Scientist: The target is a Longin domain-containing protein from Peronosporaceae, possibly just one domain of it: MSIFYCVVANSHCPLAEHSNGGDKSMNEFAQKLLKKLNLAEDAVESMDFDGKTYSYRVDNEVAYVCVTNAAFGKSSAALFLKHINQLFDNQFGIRGKATKLKLDMNRDFAPTLKKQMVSLERQ

The starting nanobody, numbered sequentially along the chain, is: EVQLVESGGGLVQTGGSLRLSCTASGSPISKYSMGWYRQVPGTQYELVAGIMRRGITLYEDSVKGRFTISRDNAKNTLYLQMNSLKPEDTGMYYCAGQRSVSDPDSWGQGTQVTVSS

This is the structural model for those sequences.
Amino acid sequence: MSIFYCVVANSHCPLAEHSNGGDKSMNEFAQKLLKKLNLAEDAVESMDFDGKTYSYRVDNEVAYVCVTNAAFGKSSAALFLKHINQLFDNQFGIRGKATKLKLDMNRDFAPTLKKQMVSLERQ
Amino acid sequence: EVQLVESGGGLVQTGGSLRLSCTASGSPISKYSMGWYRQVPGTQYELVAGIMRRGITLYEDSVKGRFTISRDNAKNTLYLQMNSLKPEDTGMYYCAGQRSVSDPDSWGQGTQVTVSS
């Protein structure tokens, strides 16, 4: 089971991301989705498509997006994003929604994304 | 609970076009992630086109560029514009809706699409 791509973004820009075997279409999906989301509205949604699950979570003006293998399951993808949300909030707090610097948290958080994505991949 | 009724299927020659409609009642279509599923007899359902609640669309590779999913919230209707049809597009097409992260739990009766060579 694989988690291929994850990105965290606020209303200004992407903040951190990691790809683990993802392709260009997954980045394109995330970019299109982030333009359509209203980050003032908390939400969770997943959709299975072509052997993959496309998922997002919005919480407190921050968006968490991932693309996973469909075998991973919609509920598991939603829990993964909830967990990433908790880790992100614990590390950055209010700074996560305020910064305007693209990939401002990438150096500090991409390793965390990689660790979580790799550990769940072996399940 | 939303109730879904498909229409617009039929017999068409290769290269032709069809527009499928899915009219919803009982709840606004805007509360659902919606999809068009195809079933060929003896096979499982496959999602060929989907639209999330926020409007992002997803397409199976084999229909990308040929099919367009859309919805009209005022008419409470989901559409599938099917262009450049191929015999491989033949099947029963179902409109389905899901809430949040669940599997689809609201399905239409289906509309047959048959593409002749």
């Amino acid at each position: 089971m694989s988690i291929f791509y994850c990105v965290v973004a606020n209303s200004h820009c992407p903040l951190a991301e990691h790809s683990n075997g993802g392709d260009k279409s997954m980045n394109e999906f995330a970019q299109k989705l982030l333009k359509k989301l209203n980050l003032a509205e908390d939400a969770v949604e997943s959709m299975d498509f072509d052997g993959k699950t496309y998922s997002y979570r919005v919480d407190n003006e921050v968006a968490y997006v991932c693309v996973t293998n469909a075998a991973f399951g919609k509920s598991s993808a939603a829990l993964f994003l909830k967990h990433i949300n908790q880790l992100f909030d614990n590390q950055f707090g209010i700074r996560g929604k305020a910064t305007k610097l693209k990939l401002d948290m990438n150096r500090d958080f991409a390793p965390t994304l990689k660790k979580q994505m790799v550990s769940l991949e072996r399940q | 609970e939303v109730q879904l009724v498909e229409s617009g299927g039929g017999l068409v020659q290769t290269g032709g076009s069809l527009r499928l409609s899915c009219t919803a009642s009982g709840s606004p279509i805007s509360k659902y992630s919606m999809g068009w599923y195809r079933q060929v007899p003896g096979t499982q359902y496959e999602l060929v086109a989907g639209i999330m609640r926020r409007g992002i669309t997803l397409y199976e590779d084999s229909v990308k560029g040929r099919f367009t999913i859309s919805r009209d919230n005022a008419k409470n209707t989901l559409y599938l514009q099917m262009n450049s049809l191929k015999p491989e597009d033949t099947g029963m097409y179902y409109c389905a809706g899901q809430r949040s992260v669940s599997d689809p739990d609201s399905w239409g009766q289906g509309t047959q699409v048959t593409v002749s060579s």

Colleague: Every structure and binding outcome here is a computed prediction, with nothing measured in an assay.

Scientist: In the binder's CDR3, Ser100 hydrogen-bonds to the backbone of target Val44 and pairs backbone to backbone with Ser46. What happens to binding in the S100V variant?

Colleague: It likely goes down, and the model finds no convincing pose. Valine has no hydroxyl, and its branching may crowd the pairing with this target strand.

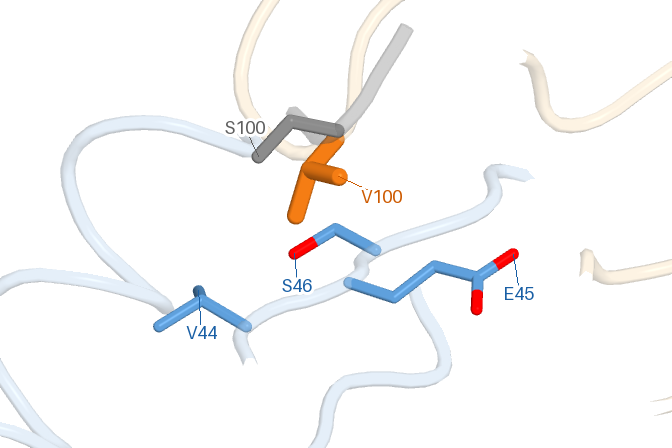
S100V beside target Val44, Glu45 and Ser46, with the old side chain gray, the new one orange and target residues blue. The close-ups each come from a single predicted structure, whose polar contacts are dashed; a bond that most other predictions lack is treated as absent in the text.

Scientist: CDR2's Met52 rests against target Phe29, Glu45, Met47 and Tyr56, while CDR3's Gln98 hydrogen-bonds to target Lys74 and the Ser46 backbone. Tell me what M52K with Q98W does to affinity.

Colleague: Lowers it sharply, by prediction, leaving no reliable pose. A charge in a largely hydrophobic patch could be responsible, as could a bulky ring at a polar contact.

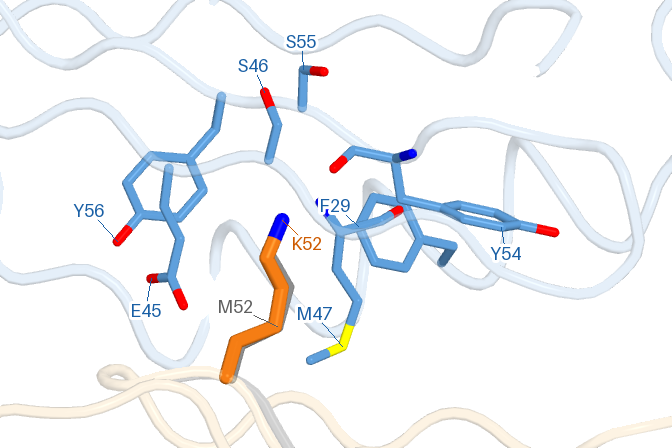
M52K, laid onto the earlier design's pose, near target Phe29, Glu45, Met47 and Tyr56.

Scientist: Ser33 in CDR1 hydrogen-bonds to target Glu45. True or false: relative to the incumbent, S33H would favor binding.

Colleague: False; it is predicted to disfavor binding. Histidine keeps that bond and leans on Glu45 and Met47, but binder Arg53 loses its hydrogen bonds to target Val44 and Glu45. The ring probably displaces useful neighbors.

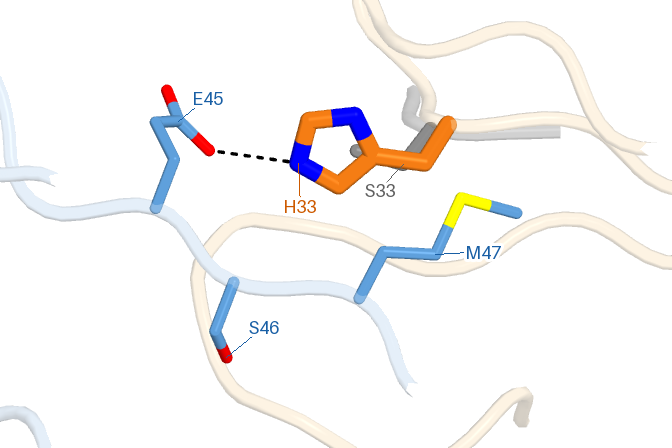
S33H with target Glu45, Ser46 and Met47.

Scientist: CDR2's Arg54 lies against target Leu37 and forms a salt bridge with Glu41. What happens with R54N?

Colleague: Binding likely goes down. Asparagine still touches Leu37, but the salt bridge goes, as do binder Ser100's bonds to the target strand. Which loss matters is unclear from this variant.

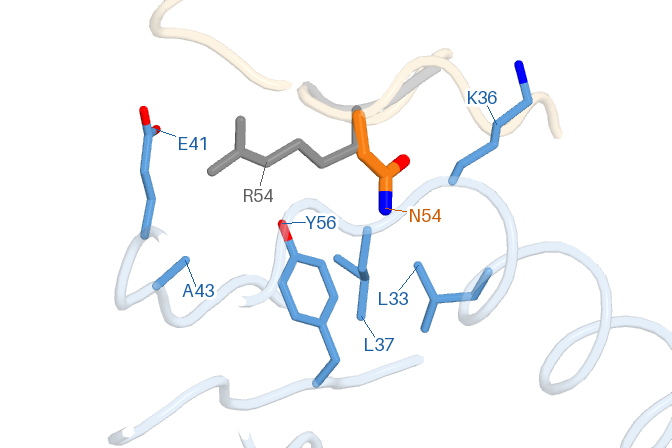
R54N near target Leu37 and Glu41.

Scientist: CDR2's Leu58 nestles among target Phe29, Met47, Phe49 and Tyr54. Tell me what L58D does to affinity.

Colleague: Lowers it greatly in the prediction, with no trustworthy pose. Burying a short, charged side chain among aromatic rings and methionine probably costs too much lost hydration.

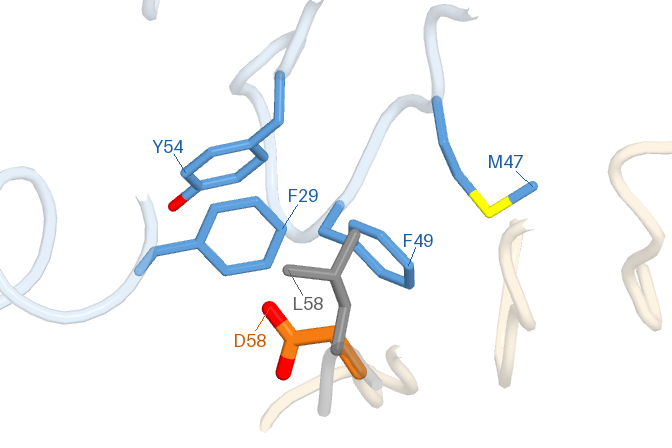
L58D among target Phe29, Met47, Phe49 and Tyr54.

Scientist: Take that same leucine. True or false: L58K would favor binding.

Colleague: False; predicted binding falls, though less than with aspartate. Lysine reaches target Phe49 and Tyr54 but loses Phe29 and Met47. Its long carbon chain probably stands in for leucine only in part.

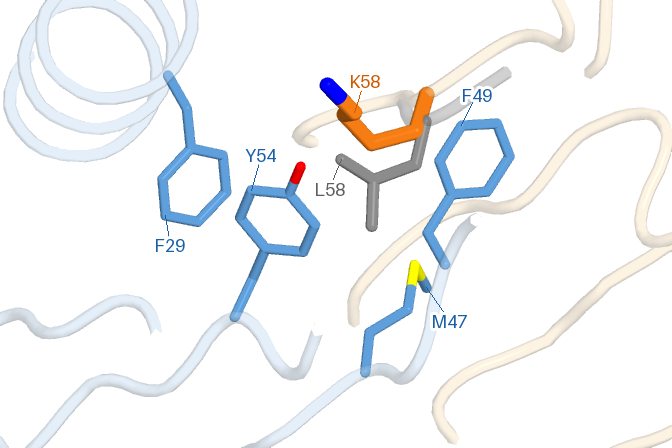
L58K among target Phe29, Met47, Phe49 and Tyr54.

Scientist: In CDR2, Ile51 grazes target Met47, and Tyr59 grazes Phe49. What happens with I51L and Y59V together?

Colleague: Binding likely goes up, and this variant becomes the incumbent. Both new residues remain at the fringe, so contacts don't explain the gain, and neither change can take the credit alone.

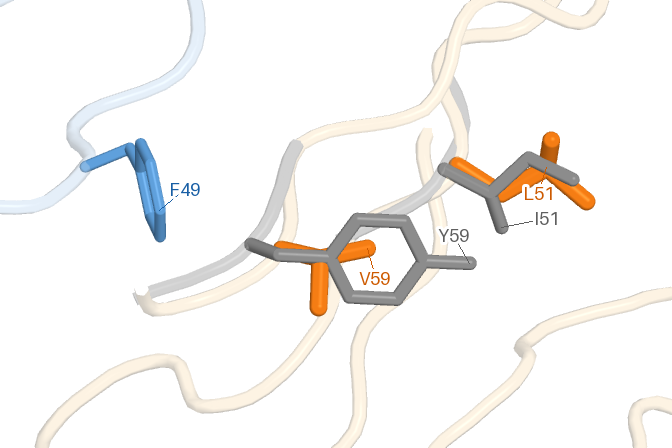
I51L and Y59V, shown with target Phe49.

Scientist: Binder Ser33 bonds to target Glu45, and CDR3's Pro104 just brushes target Lys74. Tell me what S33Y with P104R does to affinity.

Colleague: Lowers it steeply, the model says, and the pose becomes uncertain. Tyrosine may be too large, or arginine may repel Lys74 and loosen the loop.

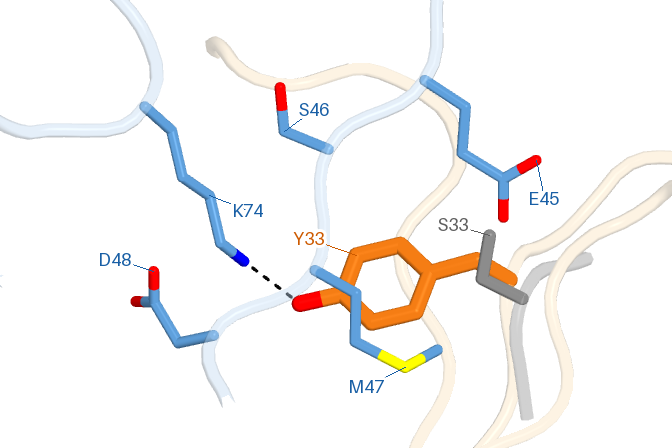
S33Y with target Glu45, Met47 and Lys74.

Scientist: CDR2's Gly55 skims target Lys36, and Leu58 occupies the aromatic patch. True or false: G55L with L58T would favor binding.

Colleague: False; it is predicted to disfavor binding strongly, and no dependable pose emerges. Threonine offers less hydrophobic surface, and replacing glycine may strain the loop, but their effects can't be separated here.

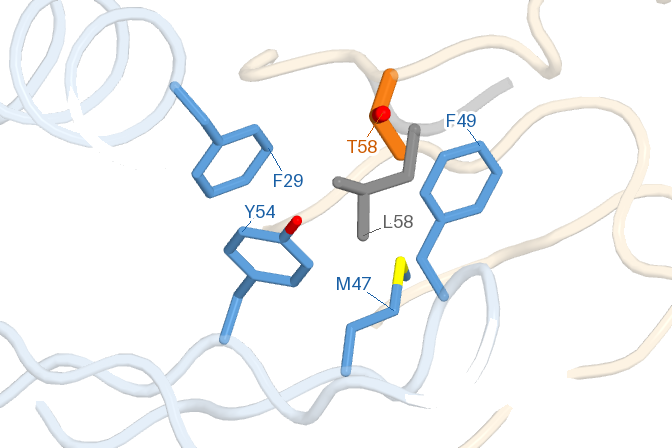
L58T among target Phe29, Met47, Phe49 and Tyr54.

Scientist: Gly50 in CDR2 makes only slight contact with target Met47. What happens with G50P?

Colleague: Binding likely stays put, so the change isn't kept. Proline presses against target Met47 and Phe49, while binder Leu47 and Leu58 lose Met47 and binder Glu60 loses Phe49. It seems to trade one set of contacts for another.

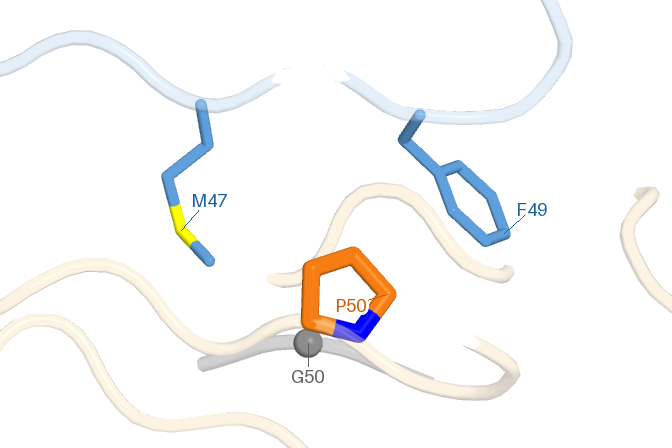
G50P beside target Met47 and Phe49.

Scientist: CDR2's Ile56 sits against Phe29, Lys32, Leu33 and Lys36 on a target helix. Tell me what I56V does to affinity.

Colleague: Raises it, as modelled, giving a new incumbent. Valine keeps the hydrophobic Phe29 and Leu33 and draws back from the lysines. The smaller side chain may fit the helix more comfortably.

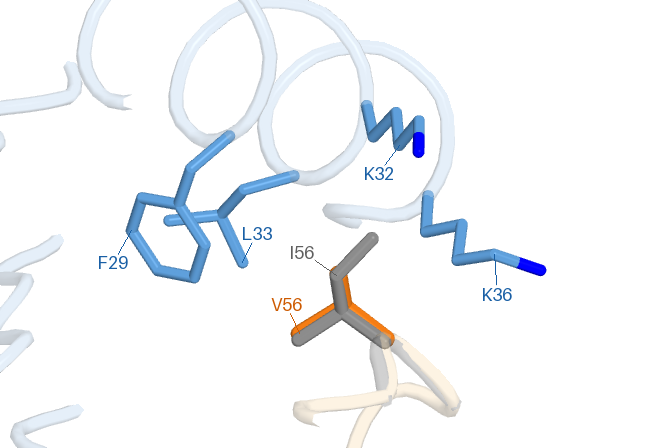
I56V against target Phe29, Lys32, Leu33 and Lys36.

Scientist: Binder Val56 now touches target Phe29 and Leu33, and binder Ser33 still bonds to Glu45. True or false: S33T with V56I would favor binding.

Colleague: False; predicted binding weakens. Threonine keeps the bond and adds target Met47, while isoleucine regains the lysines. Undoing the valine gain could explain the decline, so threonine's own effect is unknown.

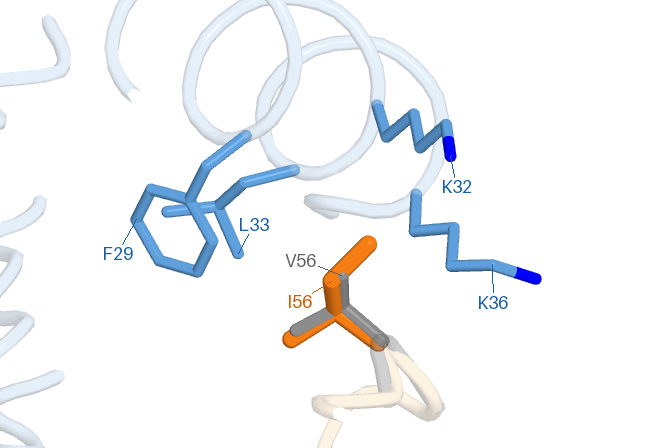
V56I against target Phe29, Lys32, Leu33 and Lys36.

Scientist: What happens with S33Y alone, replacing the serine that bonds to target Glu45?

Colleague: Binding likely goes far down, with no credible pose. Tyrosine is therefore damaging even without P104R, probably because there is too little room beside the target strand.

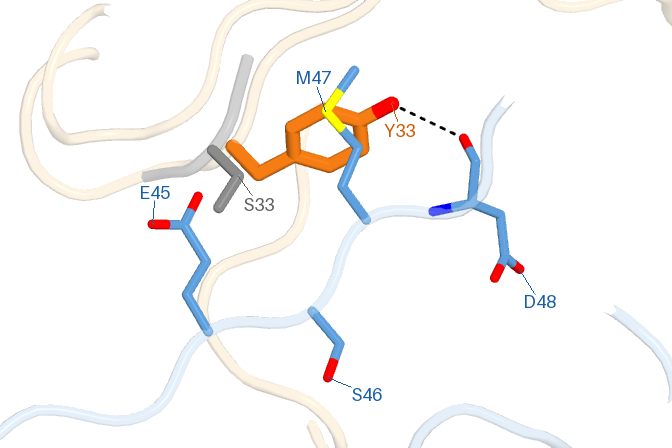
S33Y beside target Glu45, Ser46, Met47 and Asp48.

Scientist: Like Ser33, CDR2's Arg53 engages target Glu45, through a salt bridge, packing and a backbone hydrogen bond. It also bonds to the Val44 backbone. Tell me what S33N with R53L does to affinity.

Colleague: Lowers it substantially, by prediction. Asparagine bonds to Glu45 and the Ser46 backbone, but leucine retains only the packing on Glu45. I suspect the loss of arginine's polar network, though neither change is isolated.

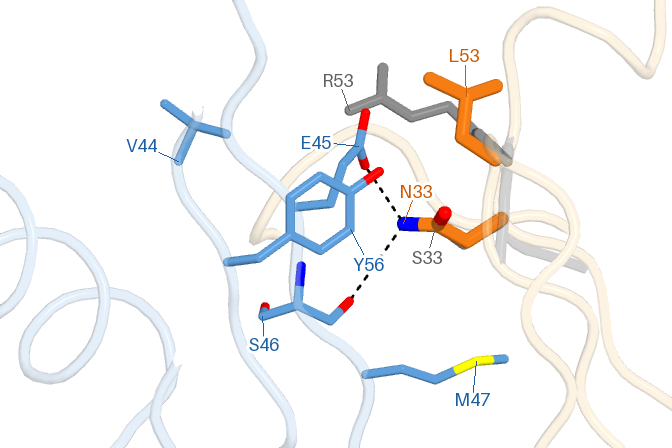
R53L and S33N near target Val44, Glu45 and Ser46.

Scientist: Binder Ser33 holds target Glu45, and Ser100 holds the backbone of Val44 and Ser46. True or false: S33R with S100V would favor binding.

Colleague: False; expected binding drops heavily, and the model can't place the binder with confidence. S100V already hurts alone, and arginine may be too bulky here despite complementing the glutamate's charge.

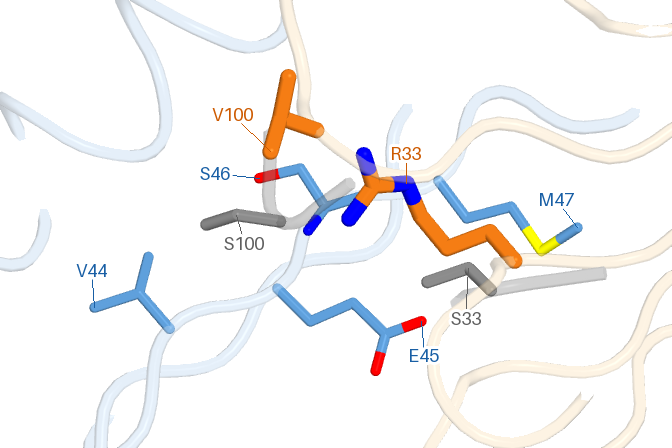
S33R and S100V along target Val44, Glu45, Ser46 and Met47.

Scientist: Return to binder Gly55, which only skims target Lys36. What happens with G55L alone?

Colleague: Binding likely goes down a long way, even though the new residue's backbone hydrogen-bonds to Lys36. The contacts don't explain that. Perhaps the loop needs a backbone shape that glycine adopts far more easily than leucine.

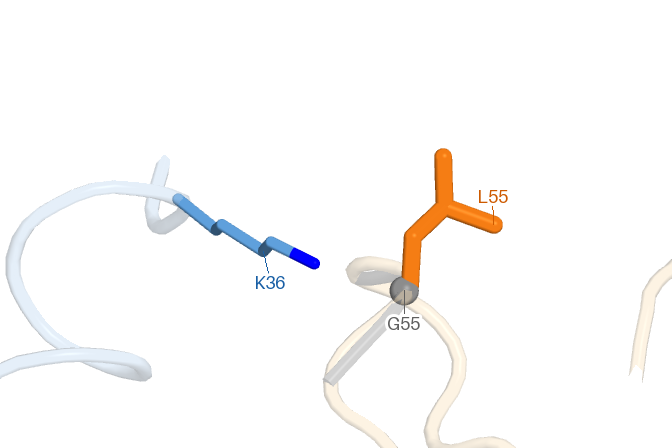
G55L next to target Lys36.

Scientist: Binder Arg54 still has its contact with target Leu37 and its salt bridge to Glu41. Tell me what R54Y does to affinity.

Colleague: Leaves it about unchanged in the prediction, so the incumbent stays. The ring spreads over target Lys36, Leu37, Asn38 and Tyr56, while the salt bridge and binder Gln98's bond to Lys74 disappear. Broader packing plausibly offsets those losses.

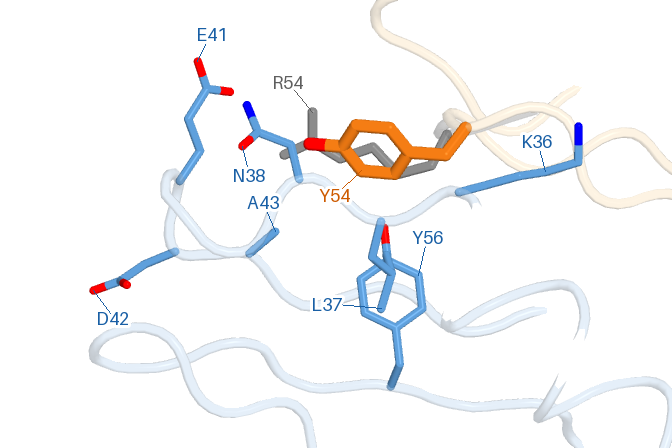
R54Y near target Lys36, Leu37, Asn38, Glu41 and Tyr56.

Scientist: Starting from that same arginine, true or false: R54P would favor binding.

Colleague: True, according to the model, and it becomes the incumbent. Proline tucks against target Leu33, Lys36, Leu37 and Tyr56, with the same losses as tyrosine. Compact hydrophobic packing, perhaps with a stiffer loop, seems worth more than the salt bridge. Asparagine gives up the bridge without gaining such packing.

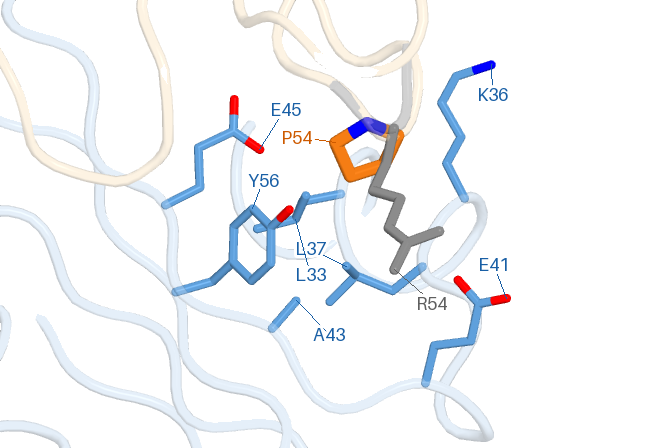
R54P near target Leu33, Lys36, Leu37 and Tyr56.

Scientist: Binder Ser33 bonds to target Glu45, and binder Val59 grazes Phe49. What happens with S33A and V59Y?

Colleague: Binding likely goes down. Alanine loses the hydrogen bond and hardly reaches target Glu45 or Met47, while tyrosine stays peripheral. The missing hydroxyl is a plausible cause, but restoring tyrosine may also contribute.

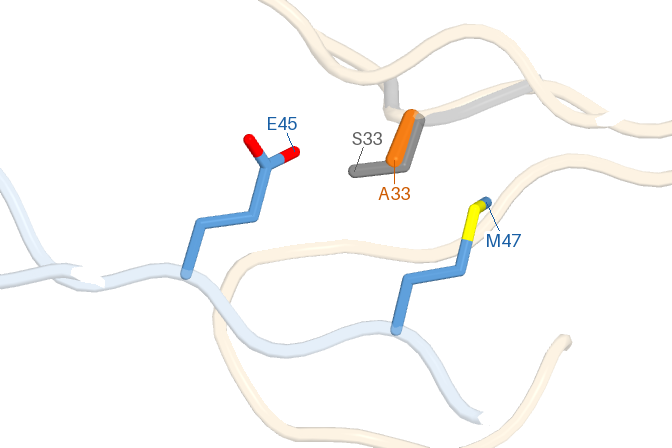
S33A beside target Glu45 and Met47.

Scientist: Which design comes out best overall?

Colleague: The one carrying I51L, R54P, I56V and Y59V. Its modelled interface is confident, and it is predicted to bind far better than the start: EVQLVESGGGLVQTGGSLRLSCTASGSPISKYSMGWYRQVPGTQYELVAGLMRPGVTLVEDSVKGRFTISRDNAKNTLYLQMNSLKPEDTGMYYCAGQRSVSDPDSWGQGTQVTVSS

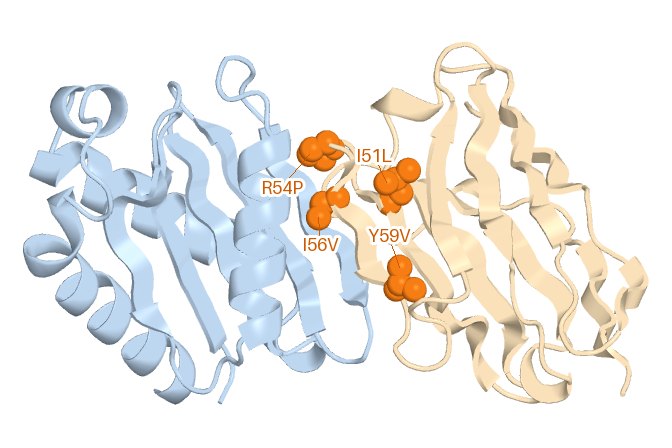
The whole final complex, with the target pale blue, the binder pale orange and side chains that differ from the start as orange spheres.

Scientist: So what does this target want from a binder?

Colleague: The predictions favor hydrophobic cover for the target's Phe29, Met47, Phe49 and Tyr54, supplied by binder Met52, Leu58 and framework Leu47. Against the target helix and neighboring Leu37, they favor compact nonpolar residues, binder Pro54 and Val56, with Gly55 kept between them. Binder Leu51 and Val59 are supported only as a pair.

Along the target strand from Val44 to Ser46, they favor polar partners: a small Ser33 and a charged Arg53 at Glu45, with Ser100 and Gln98 bonding to the backbone. Binder Asp103 also keeps a salt bridge to target Lys74, though no variant probes it.

They argue against bulk at binder position 33, leucine at 55, valine at 100 and charge at 58. Extra contacts alone don't ensure better predicted binding, especially when they come at a neighbor's expense.